A phenylalanine on one of the target's helices stands out at this site, its ring set among acidic and polar neighbours. The target is a DUF4388 domain-containing protein from an Acidobacteriota bacterium, possibly just one domain of it, and the binder is a helical miniprotein of 77 residues.

Target sequence: MIFNTTRDKSPQKIRTDVTFAGNLAYVSIFDAVQTIENSRMTGLLIVRSKLHLASVSFNEGTIVDAEANSHNGIKAFREIIEVNSGTFKFTNSETEFAVVISITSNMNFLFDVLTELDNERAKKQGLRNLKDEDF

Starting binder: SESLRKSQFIMSIRKAKREKLSPEQQQGYQKKLRKGMDALQKSGKQTLSSIIEIMISLLPPFLKKRERERERERERE

Computed backbone of the complex, before any changes:
Amino acid sequence: MIFNTTRDKSPQKIRTDVTFAGNLAYVSIFDAVQTIENSRMTGLLIVRSKLHLASVSFNEGTIVDAEANSHNGIKAFREIIEVNSGTFKFTNSETEFAVVISITSNMNFLFDVLTELDNERAKKQGLRNLKDEDF
Amino acid sequence: SESLRKSQFIMSIRKAKREKLSPEQQQGYQKKLRKGMDALQKSGKQTLSSIIEIMISLLPPFLKKRERERERERERE
């Protein structure tokens, strides 16, 4: 009797349960999130780059947590949102994750995070005299 | 691809807003963007394209024309 086996490697979380994957040079984090949302997937989006190994947890298409290095929750997600090189893979989970990030819209959350990062950059550029309302 | 172009355009608008608007104007812009995105969510019309249209519409006129021209140029390439 002939049977097929999946070739072992490491790490098993990514290879055995991968639903989809992509290269960040061609498919952005925005698109990955939108895909997961549209299909209402429950699982883990794993992002790999030179400097980052990170994950974003989804319950029925909604972001509920993130983990990056020694951070979790929103702080971890801030490290992921602007990663523009490397790869990602999504793995399905049969069980939902604990809700650490409580939101009603993924896109609102993504743009809120981007807004906060932009605000932080603006503060660093003009620390002394950016109170002028002249425009 | 189309999805990458939209992402790059979002980043372009973020950069223009950050560089050309005062902190107070940026705060006003950001509050209006959130309100617009909330309305899109409630109506079931929230897409990257509709969010981008709101982002452009909230820019001052001098930036709005420039960003629409950049969008048209990217679509032709």

Every structure and effect here is computed, not measured. Each variant is compared with the template, the best design so far.

## Positions 18 and 55

Would R18Y+M55I disrupt binding? Yes, predicted binding weakens. In the template, binder Arg18 forms a salt bridge with target Asp118, and binder Met55 rests against that phenylalanine, Phe111. Tyrosine has no charge and isoleucine has less reach, so either replacement could be responsible. The variant has no reliable pose to inspect.

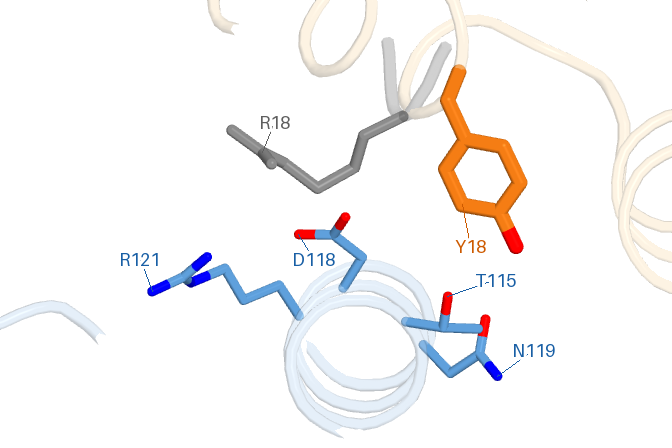
R18Y on the template's pose near Asp118 and Arg121, with the old side chain gray, the new one orange and target residues blue. These views use one predicted model apiece and draw its polar contacts as dashes; the text goes by what most predictions agree on, which may be fewer bonds.

## Positions 17 and 41

How is binding affected by K17Q+Q41L? Negatively, in the prediction, and the pose becomes uncertain. Binder Lys17 gives up its salt bridge to target Asp118, while leucine replaces a glutamine that grazes the target's polar Thr104, Ser105 and Asn108. The two effects cannot be separated.

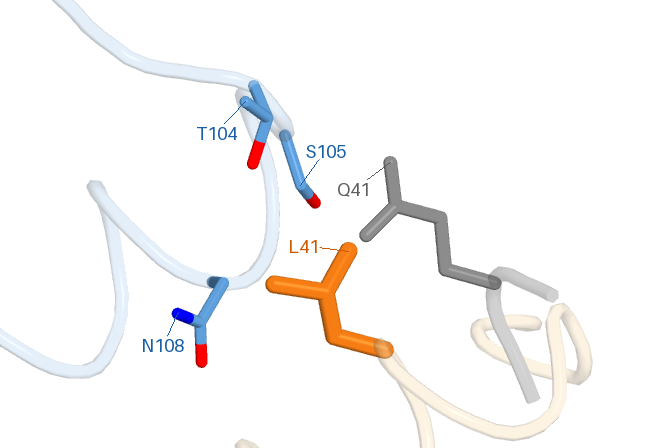
Q41L beside target Thr104, Ser105 and Asn108.

## Positions 1, 14 and 25

Would S1T+R14E+Q25R be preferred over the template? No, the template is predicted to bind far better, and the variant finds no dependable pose. Binder Arg14 bridges target Glu82 and Asp118, so a glutamate there would face its own charge. That is the likeliest cause, since binder Ser1 only brushes the target and Gln25 has no lasting contact.

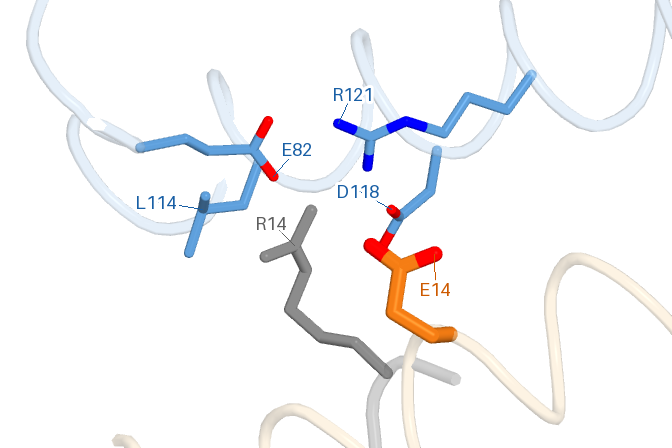
R14E on the template's pose, among target Glu82, Leu114, Asp118 and Arg121.

## Positions 23 and 34

Suppose the budget covers only variants that improve binding: does P23L+R34E qualify? It doesn't; predicted binding falls steeply. Binder Arg34 pairs with target Asp112, and reversing its charge probably brings repulsion, though the resulting pose is unresolved. Binder Pro23 makes no stable contact, but replacing it could alter helix 2.

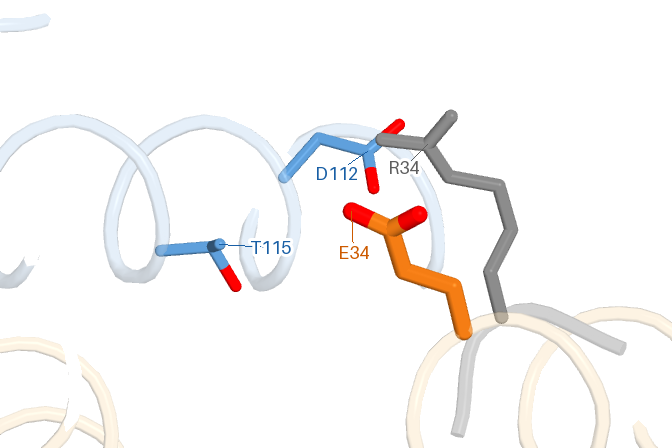
R34E on the template's pose, near target Asp112 and Thr115.

## Position 62

Would F62I disrupt binding? Yes, severely, according to the model, which can no longer place the binder reliably. The contacts don't explain this, as Phe62 in binder helix 4 has no steady partner on the target. Its ring may support the binder's own fold.

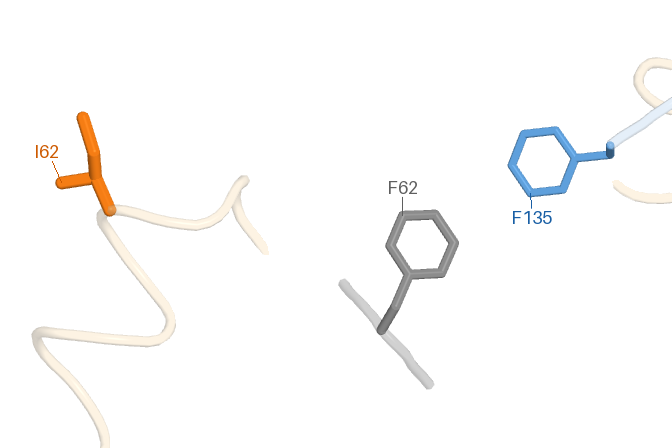
F62I on the template's pose, with target Phe135.

## Position 1

What does S1A do to binding? It improves it, as modelled, and this variant becomes the template. Binder Ser1 only skims target Tyr26, and alanine loses even that. Elsewhere, binder Met11 gains packing against target Glu82, but the contacts offer no clear reason for the improvement.

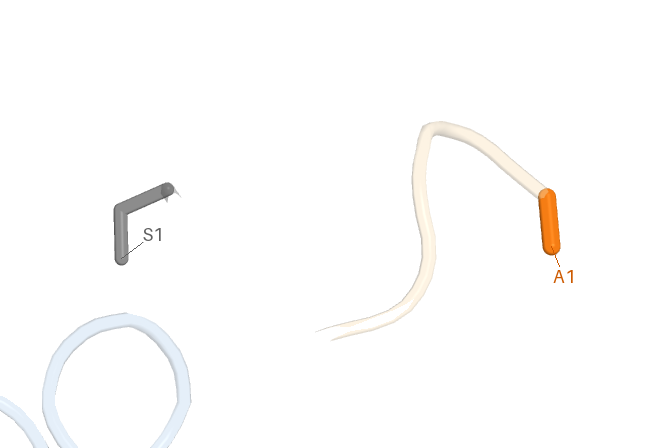
S1A with the old binder laid onto the new pose and no target residue nearby.

## Positions 11, 14 and 18

Is M11H+R14H+R18Q preferable to the template? No, it is expected to bind far worse and has no trustworthy pose. Binder Met11 lies against target Phe30, Glu82 and Leu114, while the two arginines pair with Glu82 and Asp118. Glutamine and mostly neutral histidine are poor substitutes for those charges, though the loss cannot be assigned to one replacement.

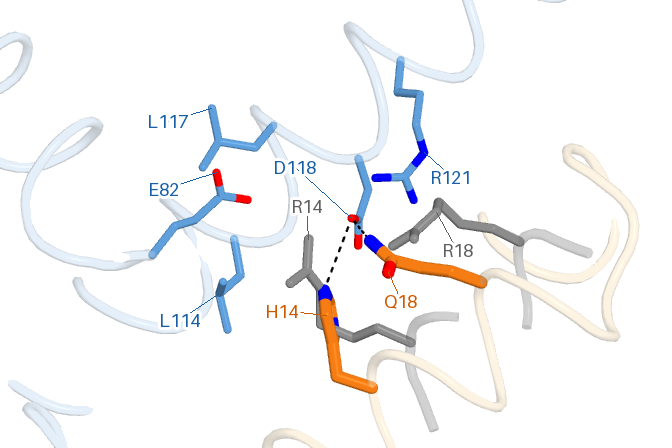
R14H+R18Q near target Glu82, Asp118 and Arg121.

## Positions 11, 26 and 29

Does M11W+Q26L+Y29F earn a place in the budget? It doesn't; computed binding drops sharply, leaving the pose in doubt. Only Met11 of these binder residues consistently touches the target. Rigid tryptophan may not fit where flexible methionine lies between target Phe30 and Leu114, although the helix 2 replacements could also matter.

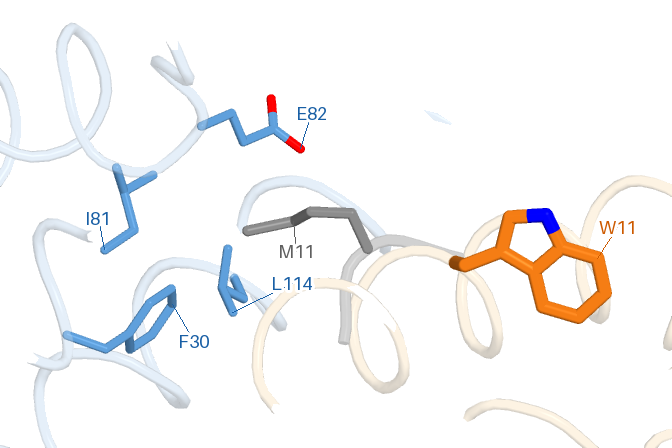
M11W on the template's pose, near target Phe30, Ile81, Glu82 and Leu114.

## Positions 4 and 33

Would L4A+L33F disrupt binding? Yes, the predicted loss is large. In this template, binder Leu4 has no persistent contact and Leu33 just reaches target Phe111. With no credible pose for the variant, those slight contacts leave the result unexplained.

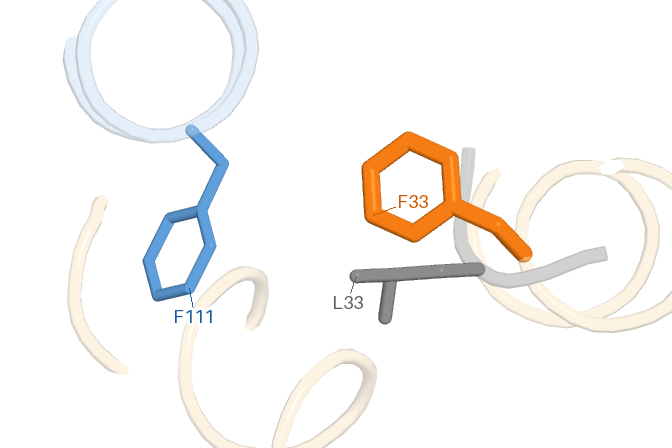
L33F on the template's pose, beside target Phe111.

## Positions 1, 17 and 56

How does binding respond to A1S+K17A+I56Y? Positively, the model predicts, and all three replacements enter the template. The restored Ser1 hydrogen-bonds to the backbone of target Tyr26, and binder Leu48 gains contact with Phe111. Position 56 makes no steady contact before or after. No single replacement can take the credit, but Lys17's lost salt bridge to Asp118 appears dispensable here.

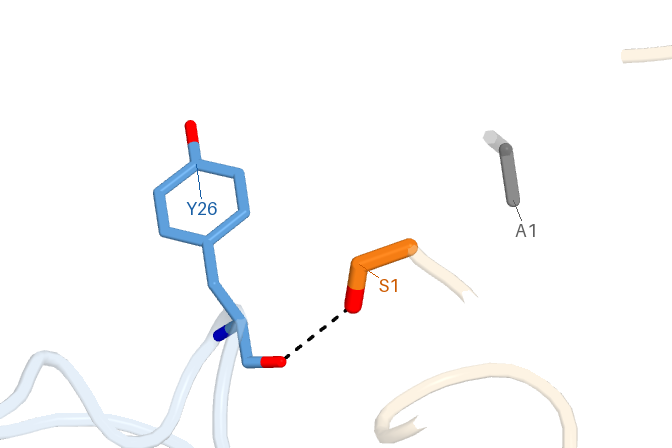
A1S beside target Tyr26, with the old binder laid onto the new pose.

## Positions 11 and 15

Would M11Y+K15D engage the target better than the template? No, the prediction favors the template. Binder Tyr11 keeps methionine's contact with target Phe30 and hydrogen-bonds to the backbone of Ile81, but no longer packs against Glu82. Position 15 stays out of contact, yet its new negative charge may be unwelcome near this acidic surface.

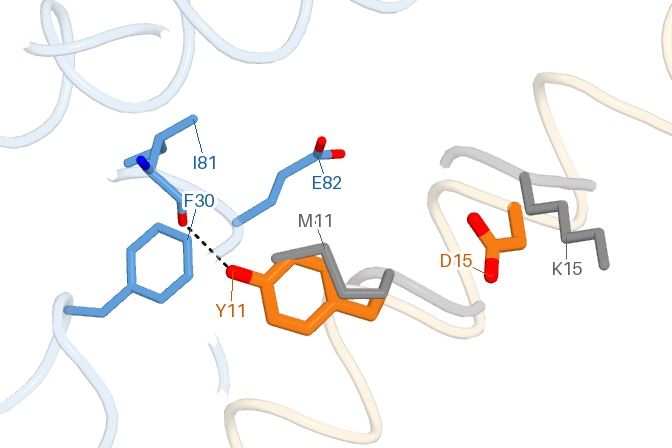
M11Y+K15D with target Phe30, Ile81 and Glu82.

## Positions 1, 10 and 18

Is S1R+I10K+R18E worth funding as an improvement? It isn't; modelled binding is far weaker, with no settled pose. Lysine puts a charge where binder Ile10 meets target Phe30 and Phe111, and glutamate replaces an arginine paired with target Asp118. Ser1's hydrogen bond is also at risk. Any of these could contribute.

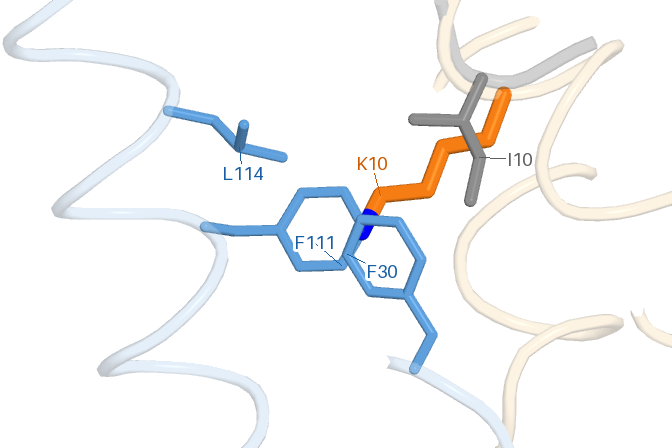
I10K on the template's pose, among target Phe30, Phe111 and Leu114.

## Position 46

Would Q46L disrupt binding? Yes, predicted binding suffers greatly and the pose becomes unreliable. From a binder loop, Gln46 hydrogen-bonds to target Ser105 and Asn108. Leucine is similar in size but its side chain cannot make those bonds, so this lone replacement suggests that the amide matters.

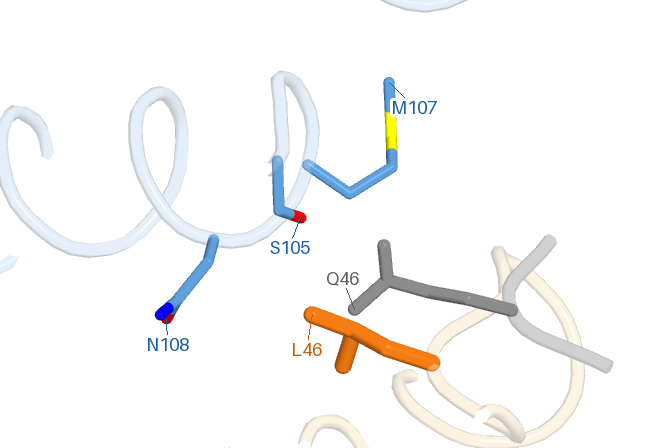
Q46L beside target Ser105, Met107 and Asn108.

## Positions 4 and 33 again

How does L4A+L33F affect binding on the current template? Positively, by prediction, and both replacements are carried forward. Binder Ala4 nestles against target Tyr26, which leucine only grazed, and Phe33 reaches Phe111, where Leu33 had no steady contact. Binder Arg14 and Gln46 also gain hydrogen bonds involving backbone atoms.

The same pair fared far worse before A1S+K17A+I56Y, so its effect seems to depend on the surrounding sequence.

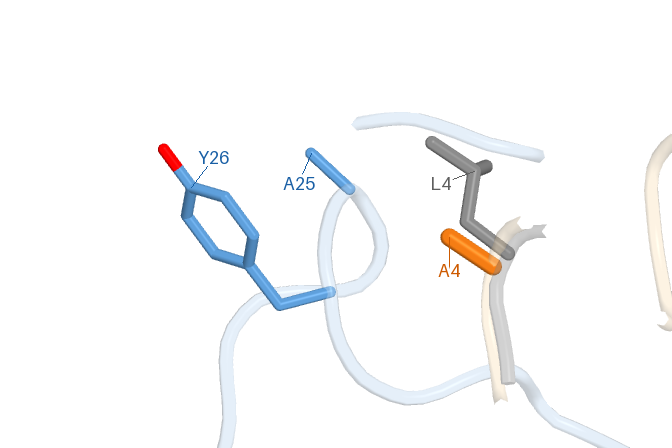
L4A beside target Ala25 and Tyr26.

## Positions 11, 46 and 51

Would M11Y+Q46K+I51Y be chosen over the template? No, its computed binding is far poorer and its pose uncertain. Lysine removes the binder's Gln46 amide from target Ser105 and Asn108, echoing the earlier loss there. Tyrosines may also crowd the places where binder Ile51 meets Met107 and Phe111, and Met11 meets Phe30.

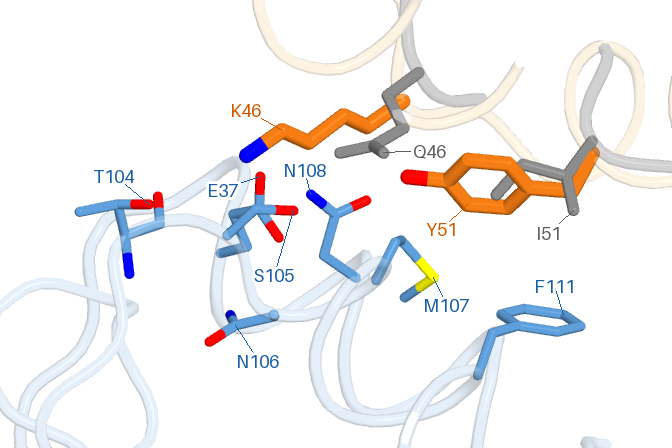
Q46K+I51Y on the template's pose, near target Ser105, Met107, Asn108 and Phe111.

## Positions 64 and 65

Does K64R+K65E qualify for the budget? It doesn't; predicted binding is essentially flat, so the template stays. Both positions lie in binder helix 4 without lasting target contacts before or after, which probably explains why even a charge reversal is tolerated.

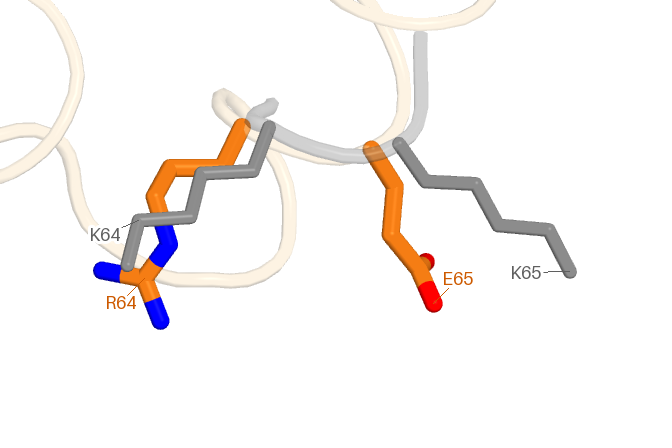
K64R+K65E, with no target residue close enough to draw.

## Positions 33 and 37

Would F33L+M37I disrupt binding? Yes, it is predicted to weaken. Binder Ile37 keeps methionine's contacts with target Met107, Asn108 and Phe111, but Leu33 only brushes the Phe111 ring that Phe33 packed against. Binder Arg18 and Met11 gain contacts, while Ile10 loses Phe30 and Arg14 loses its bridge to Glu82. The interface seems to shift, and either replacement could drive that.

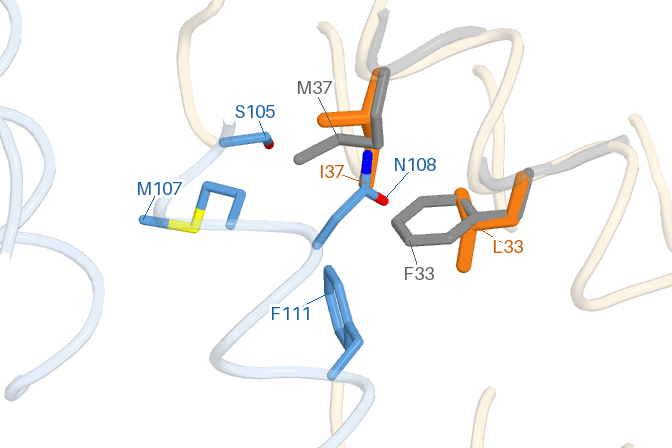
F33L+M37I near target Met107, Asn108 and Phe111, with the old binder laid onto the new pose.

## What the target wants

The best design carries L4A+K17A+L33F+I56Y relative to the start. It is predicted to bind far better, with a confidently modelled interface.

Final binder: SESARKSQFIMSIRKAAREKLSPEQQQGYQKKFRKGMDALQKSGKQTLSSIIEIMYSLLPPFLKKRERERERERERE

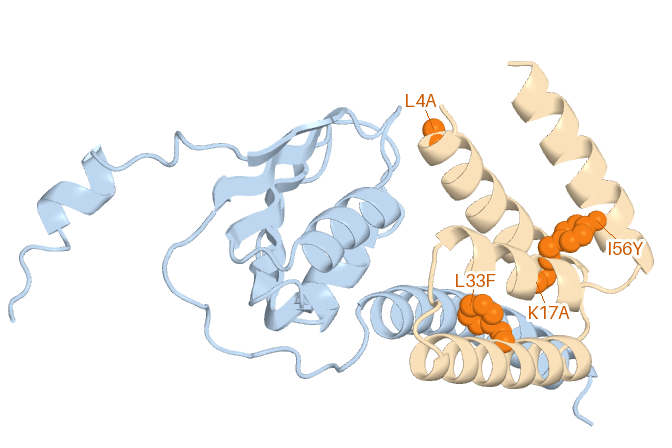
The final complex, with the target pale blue, the binder pale orange and side chains that differ from the start as orange spheres.

The predictions favor a nonpolar centre: binder Ile10, Phe33, Met37, Leu48, Ile51 and Met55 surround target Phe111, while Ile10, Met11 and Leu48 cover Phe30. Small Ala4 and Ser1 suit target Tyr26 in the final sequence.

Around that centre, they favor binder arginines at 14, 18 and 34, facing target Glu82, Asp118 and Asp112, and glutamine at 46 for Ser105 and Asn108. The case for Gln46 rests on a lone replacement, whereas the arginines change only alongside other residues.

The predictions argue against acids at those arginine positions, charge at binder position 10, bulky rings at 11, and replacing Gln46. They also favor keeping Phe62, even though it makes no steady contact with the target.